# Nanobody replacements against a cupin protein

The starting nanobody covered a largely nonpolar surface of loops, strands and helices on its target, a quercetin dioxygenase-like cupin family protein from Actinomycetes.

Target sequence: MDIELVTAADGELIDNGLLQIRIIEDGSNTGHRLGITEVRLGPAAAGPPQHLHRSHEETFYVVSGRVRFTSGQRHADLTAGGLVTAPIGVPHTFANPDTERGAVLLVTYTPDRYIGYFRDMARLDCGVDGLHESAYLELMSRYDTEPFPPR

Starting binder: QVQLQESGGGLVQAGGSLRLSCAASEHSLDINVVGWFRQAPGKEREFVAAIRLWLGKTYYADSVKGRFTISRDNAKRTQYLQMSSLKPEDTAVYYCAAGETYFPSRLKGGSSYWGQGTQVTVSS

Predicted starting complex, target first:
Amino acid sequence: MDIELVTAADGELIDNGLLQIRIIEDGSNTGHRLGITEVRLGPAAAGPPQHLHRSHEETFYVVSGRVRFTSGQRHADLTAGGLVTAPIGVPHTFANPDTERGAVLLVTYTPDRYIGYFRDMARLDCGVDGLHESAYLELMSRYDTEPFPPR
Amino acid sequence: QVQLQESGGGLVQAGGSLRLSCAASEHSLDINVVGWFRQAPGKEREFVAAIRLWLGKTYYADSVKGRFTISRDNAKRTQYLQMSSLKPEDTAVYYCAAGETYFPSRLKGGSSYWGQGTQVTVSS
Repeated sequence: MDIELVTAADGELIDNGLLQIRIIEDGSNTGHRLGITEVRLGPAAAGPPQHLHRSHEETFYVVSGRVRFTSGQRHADLTAGGLVTAPIGVPHTFANPDTERGAVLLVTYTPDRYIGYFRDMARLDCGVDGLHESAYLELMSRYDTEPFPPR
Repeated sequence: QVQLQESGGGLVQAGGSLRLSCAASEHSLDINVVGWFRQAPGKEREFVAAIRLWLGKTYYADSVKGRFTISRDNAKRTQYLQMSSLKPEDTAVYYCAAGETYFPSRLKGGSSYWGQGTQVTVSS
């Protein structure tokens, strides 16, 4: 077993022009103990609706720019070198409050399973009549993830 | 209060193109989904396109898929609808919408913000 290399040009991309998630380590090289993504937020980009996870922890390291983190009603802006840990059960979200500059996060997942959420979300087919809340809630539930506040 | 303002409507020949824009007046709300609806005379308002701002999946009505493209500029609080290969059947008042909902399927609900509409007329 050798080291695994992923260059800046590699990785699995989920990109909508407003933001990009690059899956750098999907857990296949870590025995499913650790996943890693890079998240690029365009100017003023919103993150996810606030939520919490029941089966994994996340860390958010600010590589560049400014990122606003929210947990409940608490807010904090962090710049390069800052870190947020979202323990199991703790609500969180983030956004880029800067209207002129992008921001970059490195995000870790312990264990890796939640990486599959990004792949499944990218493939979610709601159709016109299928823009259904139930499909999104089912996907979240499959990955032990809940909206905050509870519905 | 947030107000949405559409622009870019008008008269166009069949086969032509238009770009609609919709700008929000202020940053006062957490918007998660934005989109476009349309209403032809004597018909119900129908879904055209939407985009979820987190992970950006786009959704299109079958009748416009491949011809229309929705996009968003978050810094300007503006969404766009690029319409191509227009047909007389596309004639309608086009409304933009923005919602705090987590879910694209709820965008047409009562909690969403709506513009006043812009007329698009496609002549043969």

All structures and outcomes were computed, and none was measured experimentally. Numbering runs sequentially along each chain, without an antibody scheme. Each round made replacements in the parent, the best binder so far, which changed only where stated.

## Round 1: Gly56Gln/Pro104Ser/Arg106Lys

In CDR2, Gly56 grazed target Asn16. In CDR3, Pro104 rested on target Leu131 and Tyr136, and Arg106 formed a salt bridge with Glu133. The variant ranked worse. The pose shifted and Gln56 reached target Asn16 and Leu18, but both new CDR3 residues disengaged. Losing proline's nonpolar packing may have contributed.

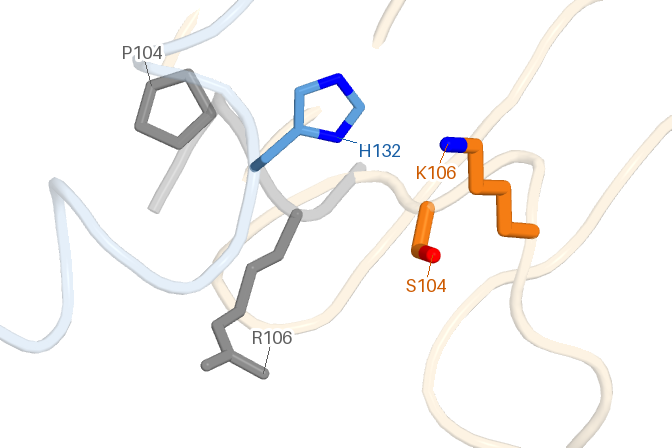
Arg106Lys/Pro104Ser near target His132, with the old binder overlaid on the new pose, old side chains gray, new ones orange and target residues blue. Throughout, dashed lines are the polar contacts of just the one model drawn; a bond that most other predictions lack is treated as absent in the text.

## Round 2: Leu53Phe/Lys57Ile/Tyr102Trp/Arg106Asp

CDR2's Leu53 and Lys57 made only glancing contacts, while CDR3's Tyr102 touched target Pro49 and Arg106 paired with Glu133. Predicted affinity was higher, and this became the parent. In a shifted pose, Phe53 met target Ala46, Ile57 met Met121, Leu131 and Tyr136, and Trp102 spanned Pro49, His51, Tyr136, Met140 and Pro147. Binder Thr58 gained a backbone hydrogen bond to target Leu131. Broader hydrophobic packing probably outweighed the lost salt bridge.

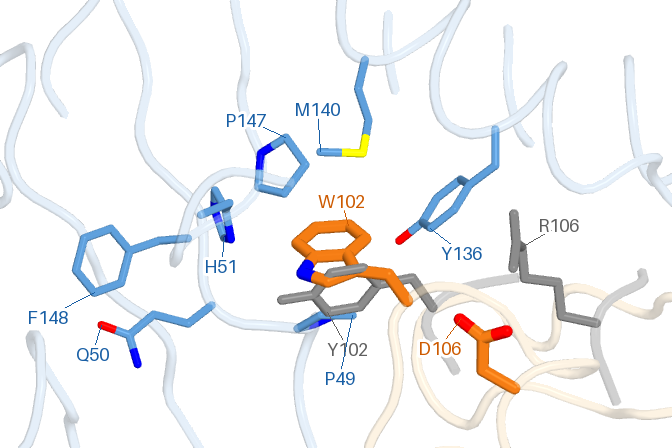
Tyr102Trp/Arg106Asp with target Pro49, His51, Tyr136, Met140 and Pro147.

## Round 3: Phe53Tyr/Leu55Thr/Tyr59Leu

Within CDR2, Phe53 touched target Ala46, Leu55 lay against Ile21, Tyr117 and Met121, and Tyr59 covered Leu131 and Glu133. The calculation strongly disfavored these replacements. The binder moved, leaving Tyr53 skimming target Leu18, Thr55 on Tyr136 and Leu59 without a lasting partner. Losing the ring at 59 was one plausible cost.

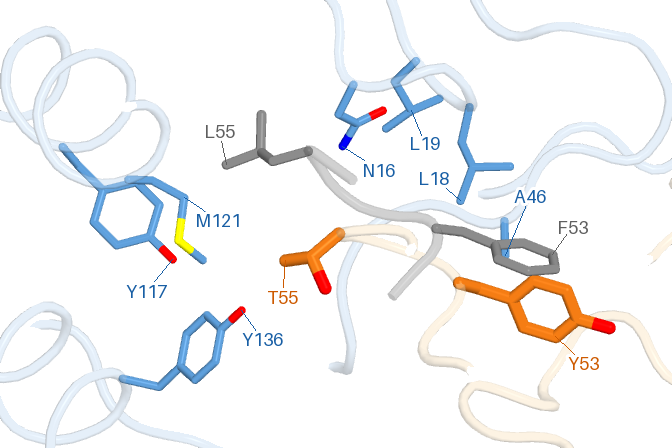
Leu55Thr/Phe53Tyr with target Leu18, Ala46, Met121 and Tyr136.

## Round 4: Phe53Ser/Thr58Asp

Phe53 sat on target Ala46, and CDR2's Thr58 hydrogen-bonded to Asp125 and the Leu131 backbone. Predicted affinity was much lower. Ser53 gained a backbone hydrogen bond to target Asn16, but Asp58 detached, and binder Tyr60 left target Asp129 and Gly130. This acidic loop may have repelled the new carboxylate.

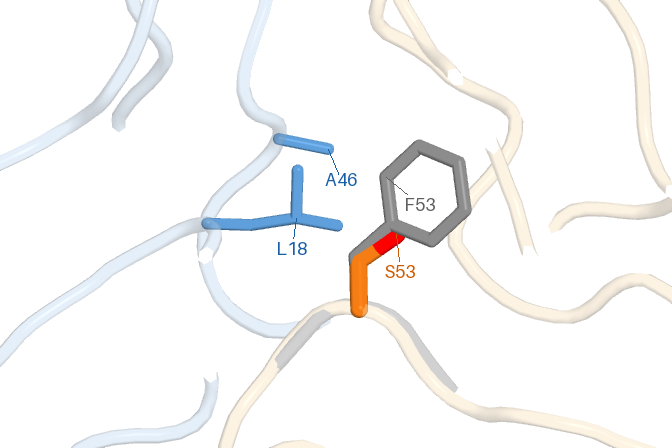
Phe53Ser beside target Leu18 and Ala46.

## Round 5: Tyr59Phe/Trp102Ile

Tyr59 lay on target Leu131 and Glu133, and Trp102 covered the patch around Pro49. The ranking was essentially unchanged, so the parent stayed. Phe59 added target Tyr136, while Ile102 kept only Pro49 and Pro147. Either both nonpolar replacements were tolerated, or a gain offset a loss.

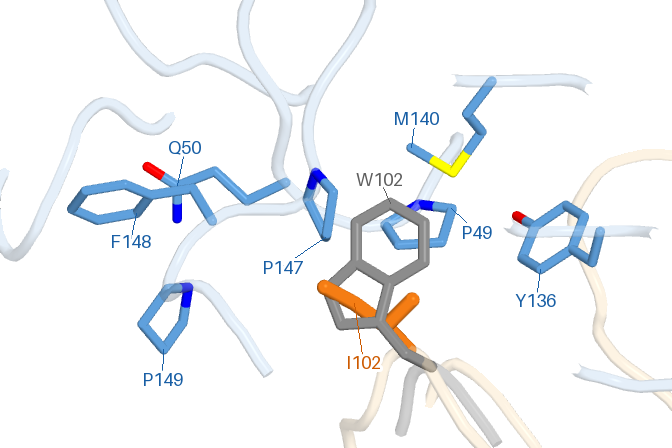
Trp102Ile with target Pro49, Tyr136, Met140 and Pro147.

## Round 6: Arg52Gln/Phe53Leu/Trp54Tyr/Asp106Ser

In CDR2, Arg52 touched target Pro49 and Tyr136, Phe53 touched Ala46, and Trp54 nestled among Leu19, Ile21, Gly47, Pro48 and Phe94. Asp106 had no regular partner. The combination was computed to be unfavorable. Gln52 and Leu53 made marginal contacts, Ser106 stayed free, and Tyr54 lost target Ile21. Its hydroxyl may have suited that nonpolar patch poorly.

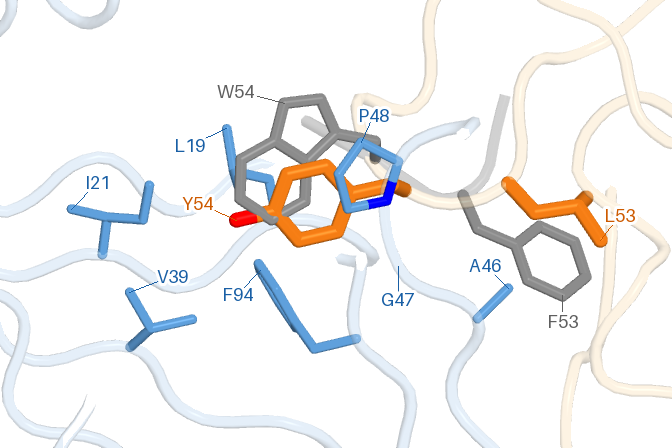
Trp54Tyr/Phe53Leu with target Leu19, Ile21, Ala46, Pro48 and Phe94.

## Round 7: Leu29Phe/Trp54Tyr/Leu55Tyr

CDR1's Leu29 contacted target Arg68 and Pro97, while Trp54 and Leu55 shared the patch around Ile21. This variant ranked worse. Phe29 added target Ala95, but neither tyrosine reached Ile21, and they also gave up Phe94 and Tyr117. The more polar pair probably fitted less well.

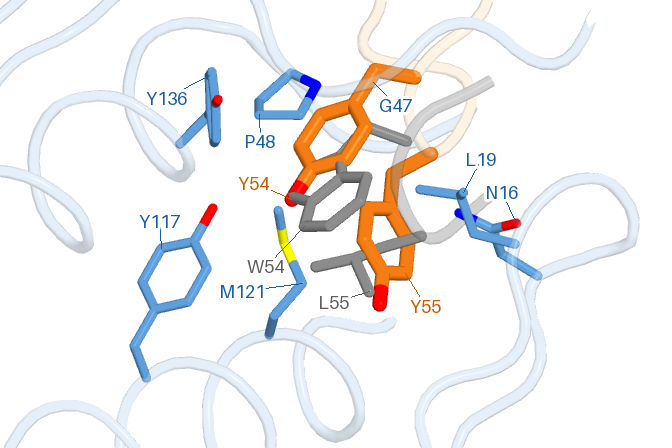
Trp54Tyr/Leu55Tyr with target Asn16, Leu19, Pro48 and Met121.

## Round 8: Arg52Gln/Leu55Gly

Arg52 leaned on target Pro49 and Tyr136. Leu55 contacted target Ile21, Tyr117 and Met121, its backbone bonding to Asn16. The calculation favored the pair, which was carried forward. Gln52 kept target Pro49 and Gly55 made little contact, but binder Asn32 gained Pro49 and binder Trp102 gained Pro48. Removing bulk may have let neighboring residues settle.

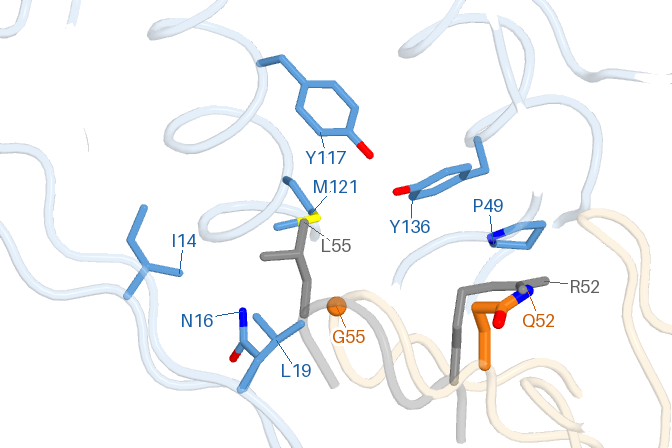
Leu55Gly/Arg52Gln with target Asn16, Pro49, Tyr117, Met121 and Tyr136.

## Round 9: Val33Ile/Trp54Phe/Lys108Glu

Trp54 occupied the target's Leu19 patch and now hydrogen-bonded to Tyr117. Val33 in CDR1 and Lys108 in CDR3 lacked persistent contacts. The variant ranked better and became the parent. Phe54 fitted against target Asn16, Leu19, Pro48, Tyr117 and Met121, while Ile33 and Glu108 remained unengaged. The smaller ring was a plausible contributor, though it was not tested alone.

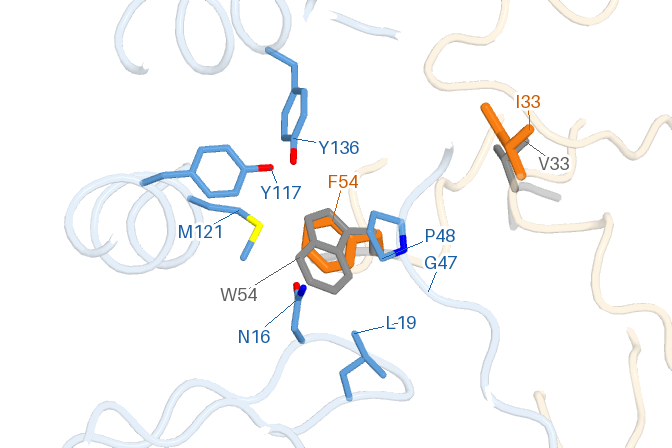
Trp54Phe/Val33Ile with target Asn16, Leu19, Pro48, Tyr117 and Met121.

## Round 10: Phe103Gln/Pro104Asn

CDR3's Phe103 lay across target Glu133, Tyr136, Leu137 and Arg151, with Pro104 also on Glu133. Predicted affinity was far lower. No reliable pose emerged, perhaps because the polar replacements sacrificed both packing against the helix and loop rigidity.

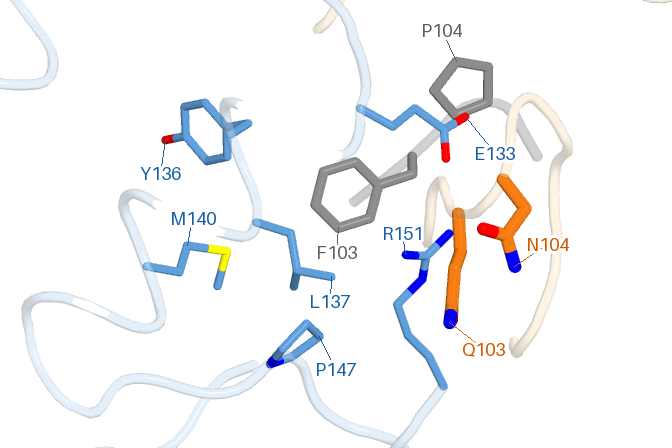
Phe103Gln/Pro104Asn overlaid on the parent's pose, near target Glu133, Tyr136 and Leu137.

## Round 11: Leu29Ser/Trp102Tyr/Phe103Arg

Leu29 touched target Arg68 and Ala95 through Pro97. Trp102 covered the target's Pro49 patch and bonded to the Gln50 backbone, while Phe103 lay beside Leu137 and Arg151. The set was strongly disfavored by the calculation, and the binder could not be placed with confidence. Lost hydrophobic surface, or repulsion from target Arg151, could have been responsible.

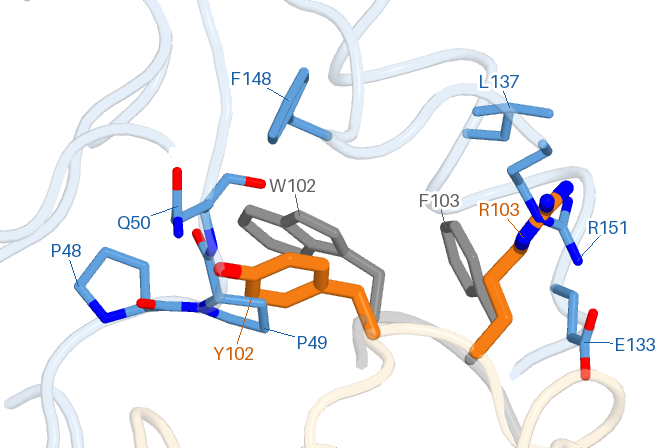
Trp102Tyr/Phe103Arg overlaid on the parent's pose, near target Pro49, Gln50, Glu133 and Arg151.

## Round 12: Tyr59Ile/Asp106Tyr

Tyr59 stretched along target Leu131, His132 and Glu133, and Asp106 now formed a salt bridge with Arg151. The pair ranked far worse. Ile59 scarcely reached that stretch, and Tyr106 touched target Arg151 without pairing charges. A branched side chain probably could not stand in for the flat ring at 59, and the lost bridge may have added to the cost.

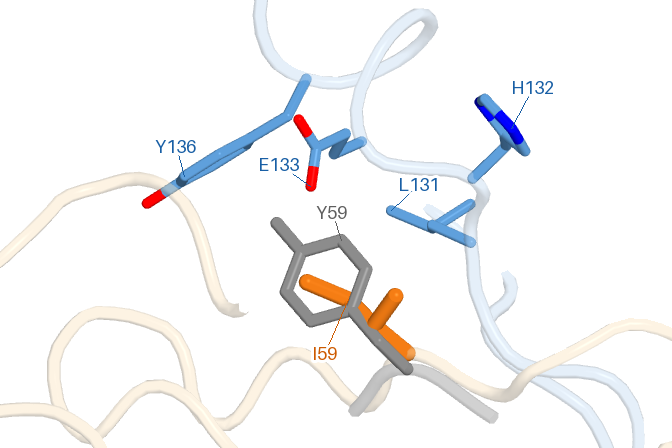
Tyr59Ile with target Leu131, His132, Glu133 and Tyr136.

## Round 13: Leu29Ile/Phe54Asn/Ile57Gly/Asp106Gly

Leu29 adjoined target Pro97, Phe54 filled the Leu19 patch, Ile57 touched Cys126, Leu131 and Tyr136, and Asp106 paired with Arg151. The replacements were computed to be highly unfavorable. The pose was uncertain, but stripping two hydrophobic side chains from CDR2 was a likely cause.

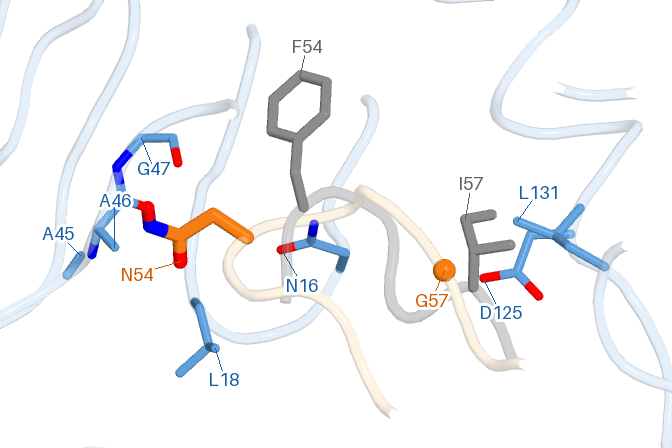
Phe54Asn/Ile57Gly with target Asn16, Leu18, Asp125 and Leu131.

## Round 14: Phe53Leu/Phe54Arg/Gly55Phe/Ser105Phe

Phe53 brushed the target, Phe54 sat against target Leu19 and Met121, and Gly55's backbone bonded to Asn16. CDR3's Ser105 hydrogen-bonded to target Glu133 and Arg151. Predicted affinity was sharply lower, with no dependable pose. Charge in a nonpolar patch, crowding at 55 and loss of the serine hydroxyl were all possible reasons.

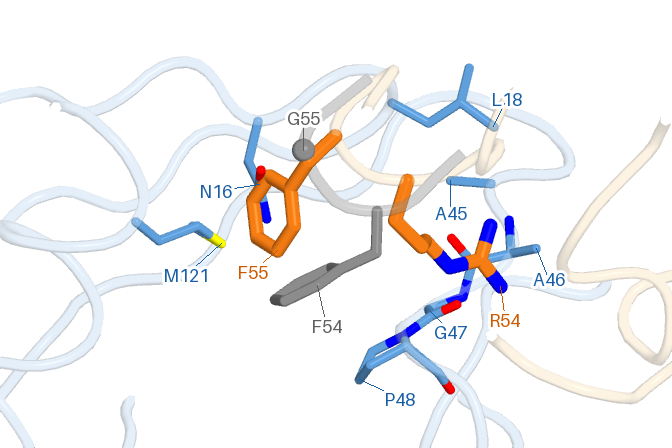
Phe54Arg/Gly55Phe overlaid on the parent's pose, near target Asn16, Pro48 and Met121.

## Round 15: Phe54Trp/Gly55Leu/Trp102Phe/Asp106Arg

Phe54 and Gly55 both engaged target Asn16, Trp102 bonded to Gln50, and Asp106 paired with Arg151. The calculation disfavored this variant. Trp54 regained target Ile21 and Phe94, and Leu55 met Met121. Phe102 preserved the packing without the hydrogen bond, while Arg106 only grazed the like-charged target Arg151. The lost polar interactions may explain the decline.

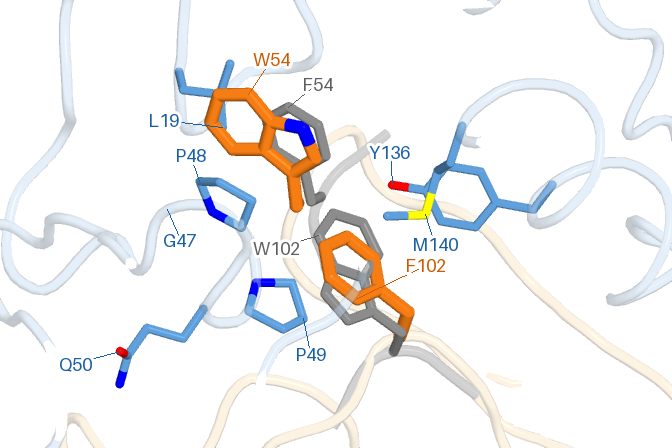
Trp102Phe/Phe54Trp with target Leu19, Pro48, Pro49, Gln50 and Met140.

## Round 16: His27Gly/Phe54Thr/Thr101Pro

CDR1's His27 rested on target Ala44 and Thr99, Phe54 occupied the Leu19 patch, and CDR3's Thr101 skimmed Pro49. The design ranked much worse. Thr54 bonded to the target Gly47 backbone and kept Pro48, but abandoned Leu19, Tyr117 and Met121. Gly27 and Pro101 held no stable contacts, and binder Leu29 left target Ala95 through Pro97. The new hydrogen bond apparently could not repay the lost packing.

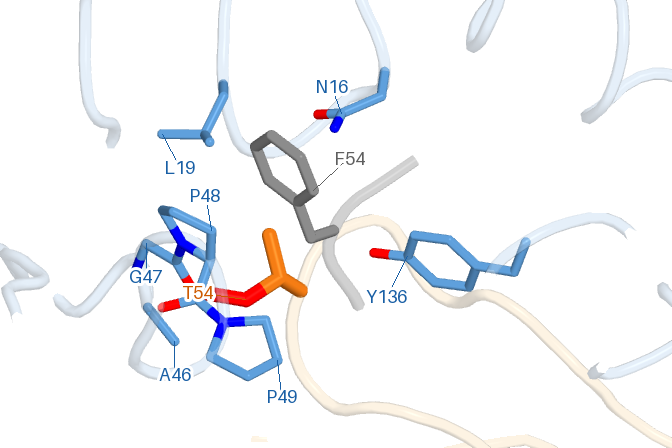
Phe54Thr with target Asn16, Leu19, Gly47 and Pro48.

## The final design

The round 9 design was the best overall, ranking far better than the start, with a confidently predicted interface. It carried Val33Ile/Arg52Gln/Leu53Phe/Trp54Phe/Leu55Gly/Lys57Ile/Tyr102Trp/Arg106Asp/Lys108Glu.

Final binder: QVQLQESGGGLVQAGGSLRLSCAASEHSLDINIVGWFRQAPGKEREFVAAIQFFGGITYYADSVKGRFTISRDNAKRTQYLQMSSLKPEDTAVYYCAAGETWFPSDLEGGSSYWGQGTQVTVSS

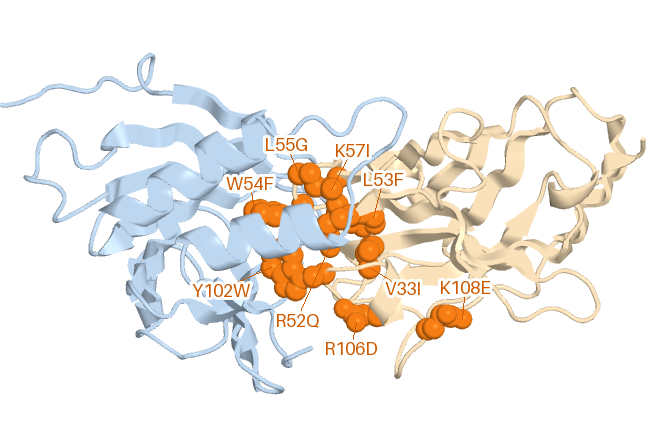
The final complex, with the target pale blue, the binder pale orange and side chains that differ from the start as orange spheres.

## What this target wants

Because replacements came in groups, preferences at single positions are inferences. In the binder's CDR2, the predictions favored Phe54 on the target's Leu19 patch with a small Gly55 beside it, plus hydrophobic Ile57 and an aromatic ring at 59. Those last two flanked Thr58 and its backbone bond to target Leu131.

In CDR3, they favored a nonpolar side chain at 102 over target Pro49, with tryptophan adding a hydrogen bond, and Phe103 and Pro104 against the helix bearing Glu133. Binder Ser105 and Asp106 supplied polar partners for target Arg151, while CDR1's His27 and Leu29 extended the packing.

The predictions disfavored designs with polar or charged replacements at 54 or 103, aspartate at 58, branched aliphatic side chains at 59, or renewed bulk at 55.